Substitutions in a minibinder against a Bacteroidota thioredoxin

Target thioredoxin: MKIITAYLLMLPALILSAGCNETSGKTKEKKSIVMELTKEEFIKRVYDYEKNPNDWKYAGDKPAIVDFHATWCAPCKMLAPTLEEVAQEFSDQIHVYKVDVDKQPELAAIFGVRSVPTLLWIPMEGKPSISQGALPKSQLESLVKSTLLKEE

Starting binder, 80 residues: GEEDAEERAKRIAEEIMRELEKEVKKNASPREVIAAYERLYEQVIAENPDFNDEELERFWRLFMREFAKFLAELREEESQ

Folding the sequences together gives this model.
């Protein structure tokens, strides 16, 4: 899956919507919700495993979720809209990313991803934790609060 | 076909491992071998457009097991 393909699918919808109006205020700008990462963006935003191969060193400014997924993975497709909702709900407190395991096999291998979906839970302090399988929204929200935001 | 998804995935994974062995014997650098793993993975997907989701998943699992093992061995050598 390429980023360009995702833009092409969104562009027709945005054009149709925009064609309706000229009344909009600038405050209606949509935020990027869940970002697909390449190896280069992962190194920049999450962890430079080439520079720090033996020591976890998180690069981000907020706690994060990384969703390892594949286009052949039905549970991944079911999780995606739920994860979008969670990303929107916590948009000022966490980052949410995704990694296609067919396009980024090195990333999947380094993190020992052996099934999809696999979620990497990255706190600001300490090592990340991993969960396997799709989770319902309430469980995702609970894990965000307890493991990333450290709420009790 | 006559093969089930696991048998097909295993056969193709064994073919890929033989091709990767040839790359190692050419005195390829670690980065060149990593690139060969990724290139051959993409090639298998492109050459097997009839893979169903089960075949893709099973091939992916076998491929990733071998690739992760190679990367772990590479890290051990670099730390010596």
């Amino acid at each position: 899956m390429k980023i360009i393909t995702a833009y092409l699918l969104m562009l027709p919808a945005l054009i149709l919507s925009a064609g309706c109006n000229e009344t909009s205020g600038k405050t209606k700008e949509k935020k990027s919700i869940v970002m697909e990462l390449t190896k280069e963006e992962f190194i920049k935003r999450v962890y430079d495993y080439e520079k720090n191969p033996n020591d976890w060193k998180y690069a981000g400014d907020k706690p994060a979720i990384v969703d390892f997924h594949a286009t052949w993975c039905a549970p991944c497709k079911m999780l995606a809209p739920t994860l979008e909702e969670v990303a929107q709900e916590f948009s000022d407190q966490i980052h949410v990313y995704k990694v296609d395991v067919d396009k980024q096999p090195e990333l999947a291998a380094i993190f020992g991803v052996r099934s999809v979906p696999t979620l990497l839970w990255i706190p600001m302090e300490g090592k990340p934790s991993i969960s396997q399988g799709a989770l319902p929204k309430s469980q995702l929200e609970s894990l965000v609060k307890s493991t990333l935001l450290k709420e009790e | 076909g006559e093969e089930d998804a696991e048998e097909r995935a295993k056969r193709i994974a064994e073919e890929i491992m033989r091709e990767l062995e040839k790359e190692v014997k050419k005195n390829a650098s670690p980065r060149e071998v990593i690139a060969a793993y990724e290139r051959l993975y993409e090639q298998v997907i492109a050459e097997n457009p009839d893979f169903n989701d089960e075949e893709l998943e099973r091939f992916w699992r076998l491929f990733m097991r071998e690739f992760a093992k190679f990367l772990a061995e590479l890290r051990e050598e670099e730390s010596q």

The binder's second and third helices face a site with two parts. Target Pro105, Glu106, Ala108, Ala109 and Ile110 form a helical patch, and loops supply Trp72, Val101, Asp102, Lys103 and residues 113 to 115. Target Lys39 and Glu50 lie at the edge. Every structure and effect described here is predicted by a model, and no binding was measured. Each design alters the template, meaning the best binder so far, which is initially the starting sequence.

The first design, Ile34→Ala, shortens a second-helix residue that grazes target Glu106. Predicted binding is weaker. Ala34 makes no lasting contact, and binder Glu38 loses its packing against target Pro105, so the isoleucine may help seat this stretch of helix.

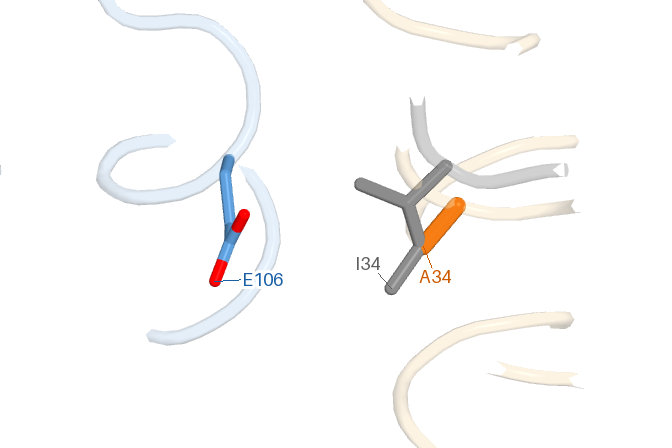
Ile34→Ala beside target Glu106, with the old side chain gray, the new one orange and the target blue. These views use one predicted model apiece and draw its polar contacts as dashes; a bond that most other predictions lack is treated as absent in the text.

Arg31→Val replaces an arginine that forms a salt bridge with target Glu50 while lying near the like charge of Lys39. The substitution is expected to hurt, and the binder can no longer be placed reliably. Valine cannot make the salt bridge, which may matter in this template.

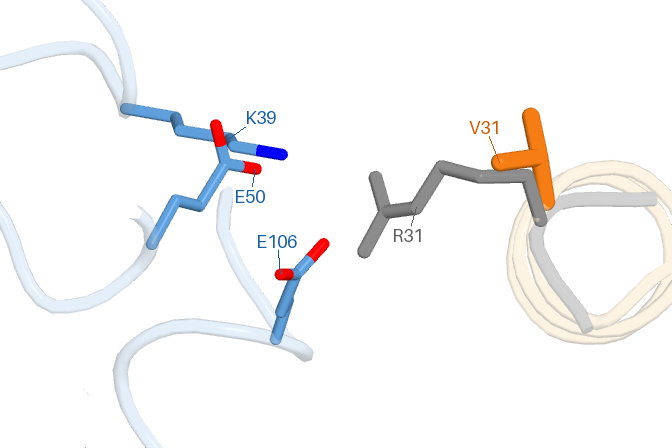
Arg31→Val on the template's pose, with target Lys39, Glu50 and Glu106.

On the third helix, Arg75→Gln alters a residue resting against target Ile110. The modelled interface deteriorates sharply, leaving the binding position uncertain. Glutamine is shorter and uncharged, but one peripheral contact hardly explains so large an effect.

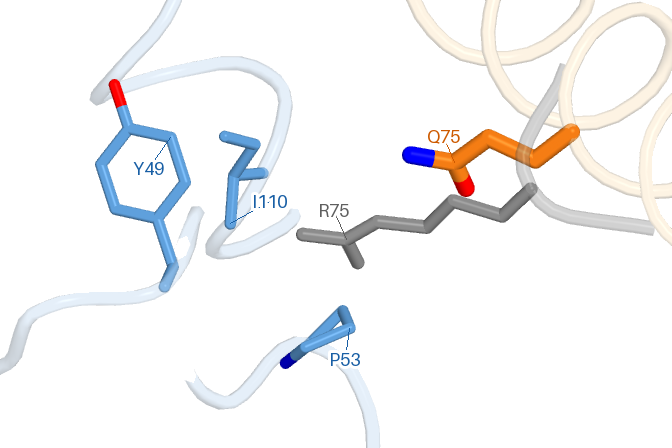
Arg75→Gln on the template's pose, near target Tyr49, Pro53 and Ile110.

Tyr41→Val removes a second-helix ring that lies against target Asp102 and hydrogen-bonds to it. Predicted binding is much weaker, and no dependable pose emerges. Valine has neither the reach nor the hydroxyl, so it probably gives up both interactions.

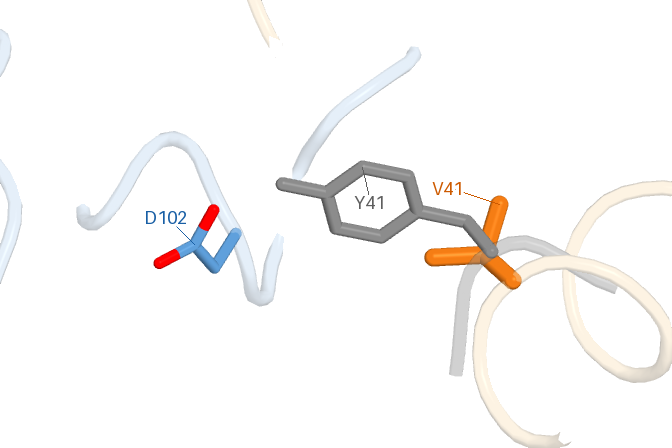
Tyr41→Val on the template's pose, facing target Asp102.

Leu56→Glu + Arg75→Gln changes the third-helix residues that touch target Trp72 and Ile110, respectively. The pair is expected to hurt badly, and its placement is unresolved. A carboxylate is generally a poor partner for an indole face, but Gln75 alone was already very damaging, so the cost of Glu56 is unknown.

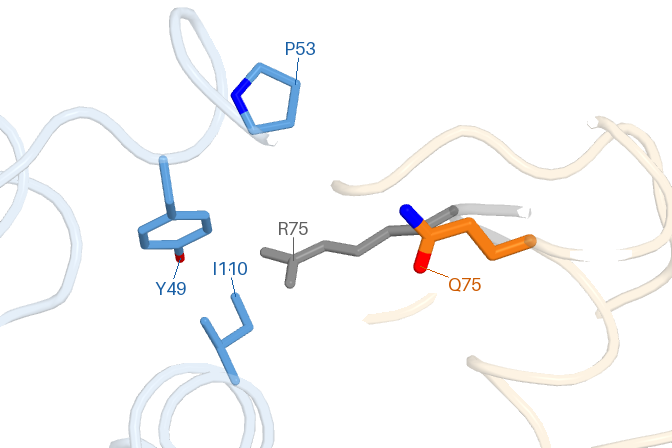
Arg75→Gln from this pair, on the template's pose near target Tyr49, Pro53 and Ile110.

Arg31→Asn + Trp60→Gln replaces both the partner of target Glu50 and a third-helix tryptophan nestled among target Trp72, Val101, Val113, Arg114 and Ser115. The modelled interface deteriorates severely, with no trustworthy arrangement of the two chains. Losing a broad ring from this largely nonpolar hollow is a plausible cause, though the lost salt bridge may contribute.

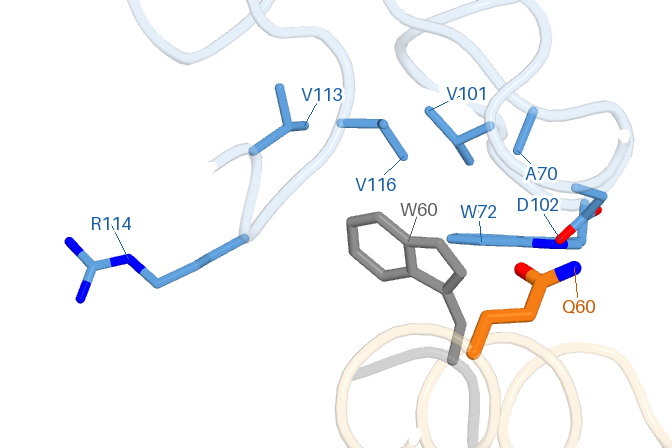
Trp60→Gln on the template's pose, among target Trp72, Val101, Val113 and Arg114.

Gln43→Arg adds a charge at a second-helix position with no regular target contact. Predicted binding is essentially unchanged, and the template stays. Arg43 finds no partner either. Binder Arg75 slips off target Ile110 without apparent cost, which suggests that this contact is dispensable.

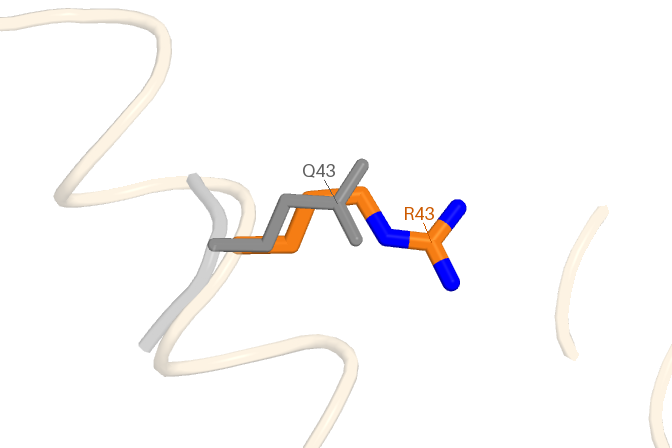
Gln43→Arg, with no target residue close enough to be drawn.

Next door, Glu42→Lys reverses the charge of another residue that does not engage the target. The modelled interface improves, and this design becomes the template. Lys42 lies along target Lys103 and hydrogen-bonds to its backbone. Binder Glu38 gains a hydrogen bond to the backbone of target Glu106, while binder Arg75 leaves target Ile110. Lysine's long chain and donor tip probably suit this loop, and removing an acid near target Asp102 may also help.

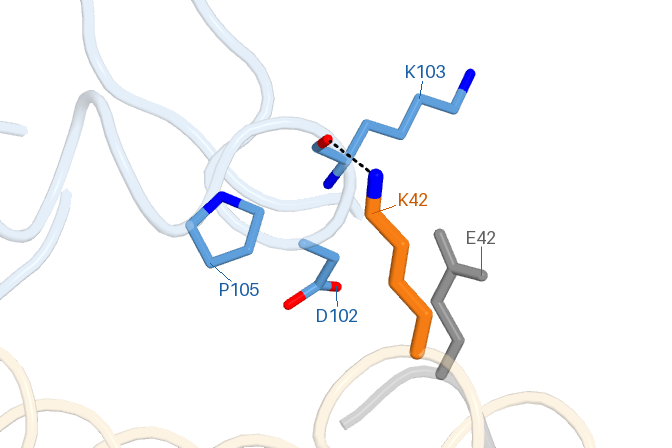
Glu42→Lys beside target Asp102, Lys103 and Pro105.

Arg31→Gln + Leu56→Phe alters an arginine that now only brushes target Glu50 and the leucine against target Trp72. Predicted binding is far weaker, and the model cannot settle on a pose. Phenylalanine may be too bulky beside the indole, but the two effects cannot be separated.

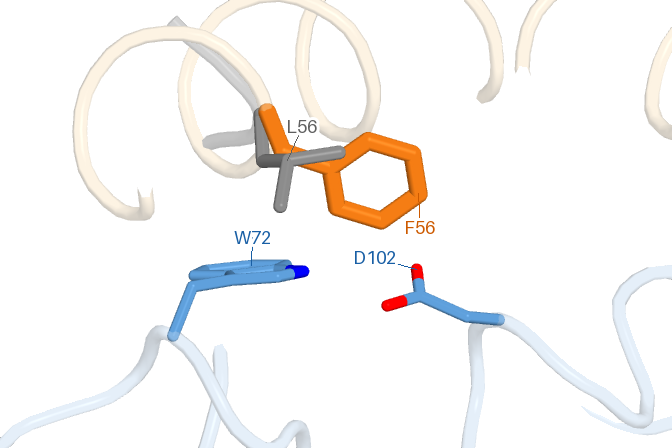
Leu56→Phe on the template's pose, with target Trp72 and Asp102.

Leu56→Ile keeps the size and nonpolar character of that same partner of target Trp72. It is expected to hurt. Ile56 still meets the ring, so the contacts offer no explanation. Branching next to the backbone may fit less well or make the helix less stable.

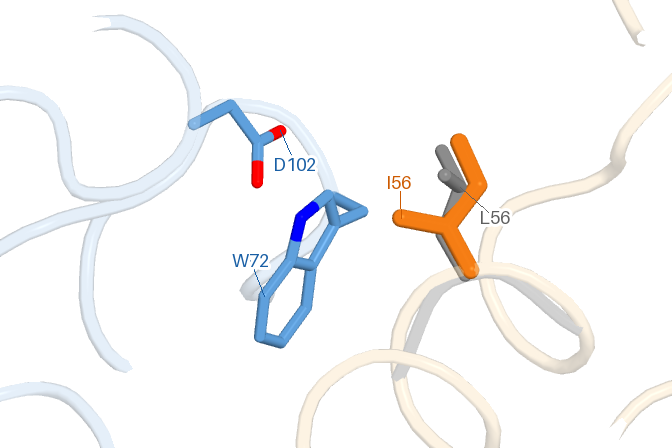
Leu56→Ile near target Trp72 and Asp102, with the template laid onto the new pose.

Glu57→Phe + Met64→Glu changes another neighbour of target Trp72 and a third-helix methionine covering target Pro105, Ala108 and Ala109. The modelled interface deteriorates greatly, and the binder's position becomes doubtful. Burying an acid against proline and alanines is probably costly, although Phe57 could share responsibility.

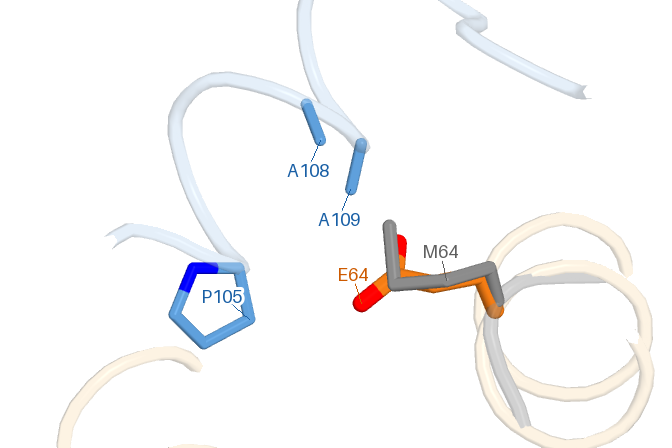
Met64→Glu on the template's pose, over target Pro105, Ala108 and Ala109.

Arg31→Val + Trp60→Tyr removes the slight contact with target Glu50 and shrinks the ring that here touches target Trp72, Val101 and residues 113 to 116. Predicted binding is stronger, and both substitutions enter the template. Tyr60 retains contact with target Trp72, Val101, Val113 and Arg114 and adds a hydrogen bond to the Val113 backbone. Val31 stays clear of the target, and binder Arg61 loses its hydrogen bond to the backbone of target Arg114. A ring with a well-placed hydroxyl may suit the hollow, but Tyr60 is not tested alone. Val31 was unfavorable earlier, when it displaced a full salt bridge.

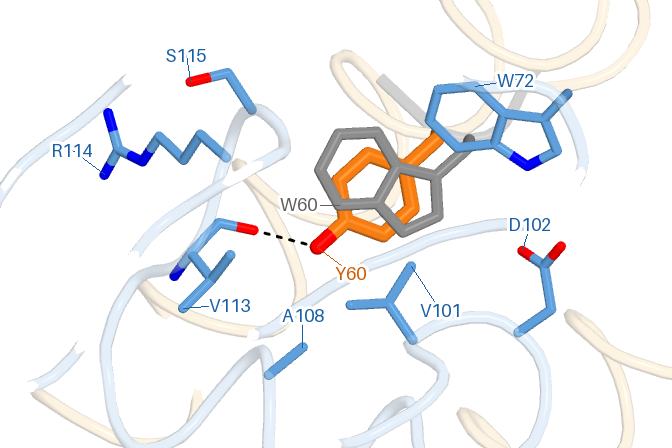
Trp60→Tyr among target Trp72, Val101, Val113 and Arg114.

Leu56→Lys puts a positive charge in place of the leucine against target Trp72. This is expected to hurt considerably, and no reliable pose is found. Lysine can lie along aromatic rings, but in this template it apparently cannot stand in for leucine's compact nonpolar surface.

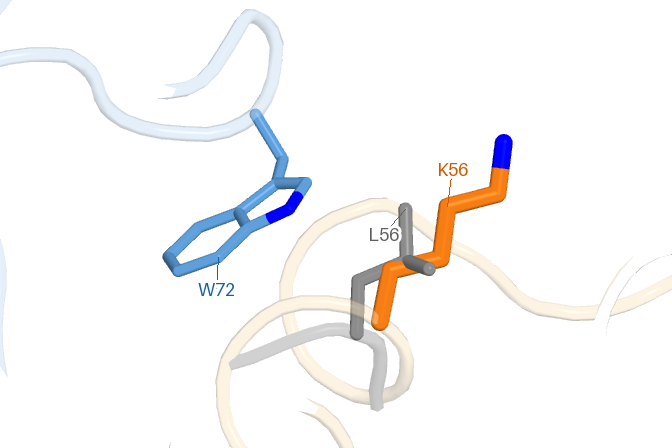
Leu56→Lys on the template's pose, beside target Trp72.

On the second helix, Ala35→Lys + Glu38→Ala replaces an alanine that is out of contact and a glutamate that rests on target Pro105, close to the like charge of Glu106. The modelled interface improves greatly, making this the new template. Lys35 forms salt bridges with target Glu50 and Glu106, despite nearby Lys39, and Ala38 fits against target Pro105 and Glu106.

The binder also shifts. Its Ile34 now reaches target Ala109 and Ile110, and its Tyr37 meets target Pro105, while its Lys42 leaves target Lys103 and its Met64 leaves target Pro105. Better charge matching and a smaller side chain probably let the helix settle onto the patch, though neither substitution can be credited alone.

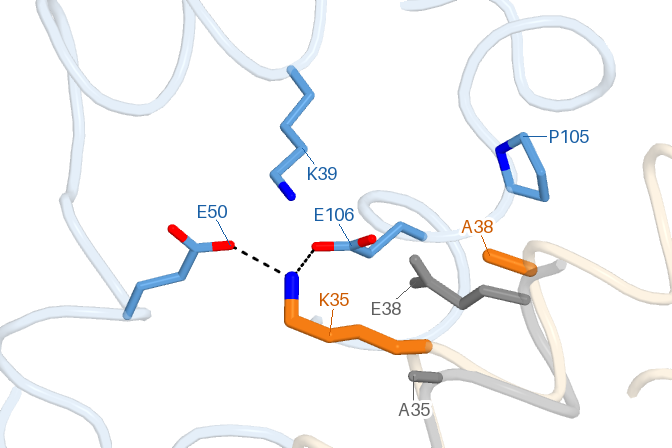
Ala35→Lys + Glu38→Ala with target Lys39, Glu50, Pro105 and Glu106, the earlier binder laid onto the new pose.

Tyr37→Phe + Leu56→Lys removes the hydroxyl from a ring lying on target Pro105 and Ala109 and again replaces the leucine at target Trp72. Predicted binding is weaker. Lys56 does rest on Trp72 this time, but Phe37 keeps only Ala109. Binder Lys35 trades its salt bridge with target Glu106 for simple contact, and binder Tyr41 loses its hydrogen bond to target Asp102. Binder Lys42 regains its bond to target Lys103, evidently without making up the difference. Either substitution could drive this rearrangement.

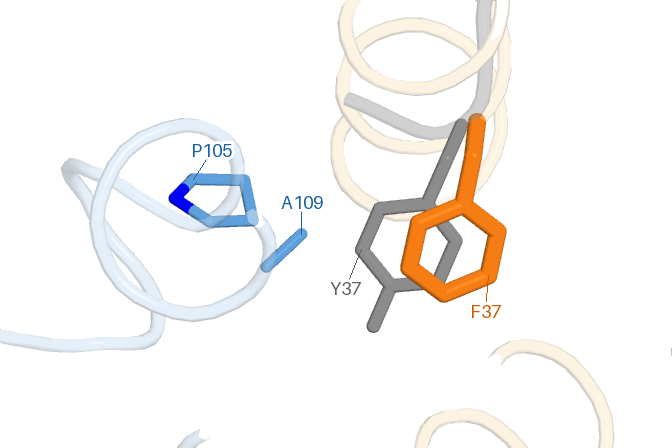
Tyr37→Phe against target Pro105 and Ala109.

Arg61→Tyr + Leu71→Phe changes two third-helix residues, one skimming target Arg114 and Ser115 and the other making no persistent contact. The modelled interface is about as good as before, so the template is kept. Tyr61 only skims target Arg114 and Phe71 stays unengaged, which probably leaves the added rings little to contribute.

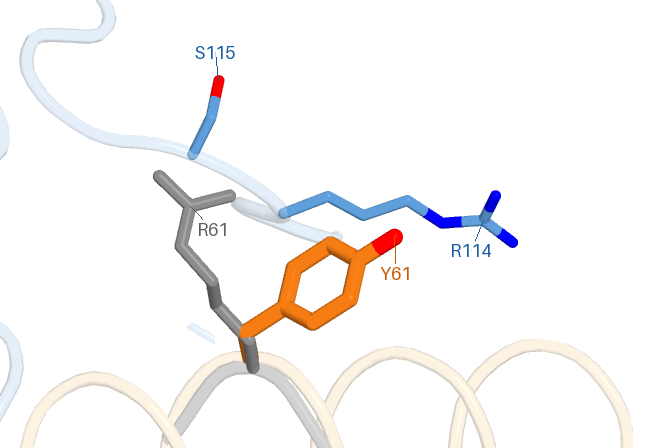
Arg61→Tyr near target Arg114 and Ser115.

Lys25→Leu + Arg75→Lys alters a loop residue and a third-helix residue, neither in steady contact with the target. Predicted binding is much weaker. Neither replacement engages the target, although binder Lys35 loses its salt bridge to target Glu106 and binder Met64 comes off target Ala109. Local contacts do not explain the result; an indirect effect on the binder's shape is possible.

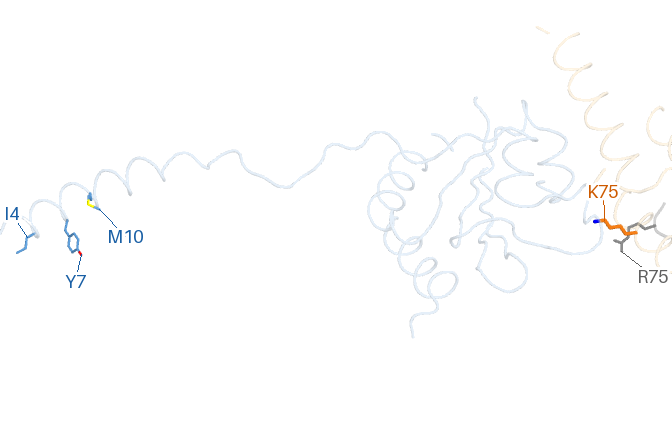
Arg75→Lys with target Ile4, Tyr7 and Met10.

Tyr60→Asn + Ala68→Gly removes the ring that sits among target Trp72, Val101 and Val113 and bonds to the Val113 backbone, along with a methyl group just touching target Arg114. The modelled interface deteriorates markedly. Asn60 still touches target Trp72 and hydrogen-bonds to Asp102, but it loses both valines. Binder Asp53 leaves target Trp72, and binder Met64 leaves target Ala108 and Ala109. The hollow is probably underfilled, and Gly68, still barely in contact, may loosen the helix.

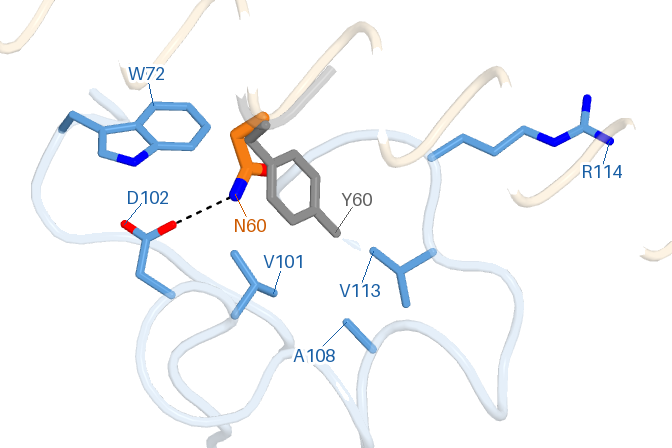
Tyr60→Asn among target Trp72, Val101, Asp102 and Val113.

Val33→Gly strips the side chain from a second-helix position that does not engage the target. Predicted binding hardly changes, and the substitution is not adopted. Gly33 makes no contact either, and the helix appears to tolerate it.

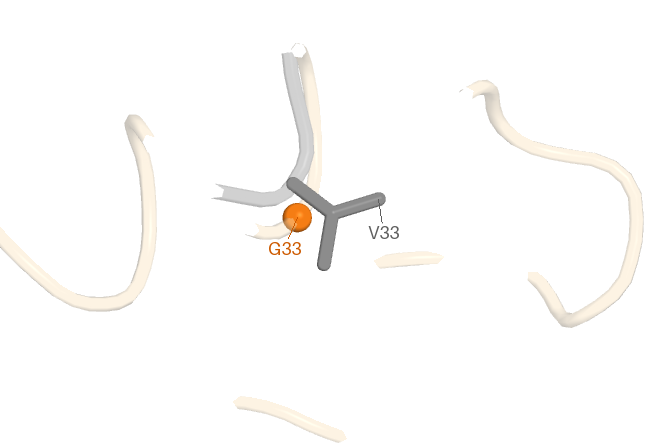
Val33→Gly, with no target residue near enough to be shown.

The best design carries Arg31→Val + Ala35→Lys + Glu38→Ala + Glu42→Lys + Trp60→Tyr. Its interface is modelled with confidence, and its predicted binding is much stronger than at the start.

Final binder: GEEDAEERAKRIAEEIMRELEKEVKKNASPVEVIKAYARLYKQVIAENPDFNDEELERFYRLFMREFAKFLAELREEESQ

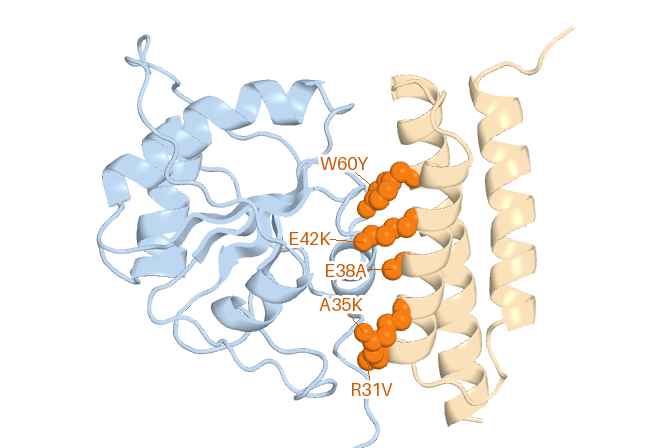
The final complex, with the target pale blue, the binder pale orange and the changed side chains as orange spheres.

The predictions favor close nonpolar packing on the target's helical patch, from Pro105 to Ile110, supplied by binder Ile34, Tyr37, a small Ala38 and Met64, with Lys42 beside target Pro105. They favor a positive residue at binder position 35 to pair with target Glu50 and Glu106, and a tyrosine at 41 to bond to target Asp102. Among the loops, the preferred arrangement has an aromatic ring at binder position 60, with tyrosine able to reach the backbone of target Val113, and leucine at 56 against target Trp72, flanked by binder Asp53 and Glu57.

The predictions argue against shortening binder residues 34 or 41 and against replacing Leu56, even with isoleucine. Acids facing the helical patch and small polar residues at position 60 also look unfavorable, though that evidence comes from paired substitutions. Binder Arg75 deserves caution, since every design that replaces it has much weaker predicted binding although it makes no steady contact in the final interface.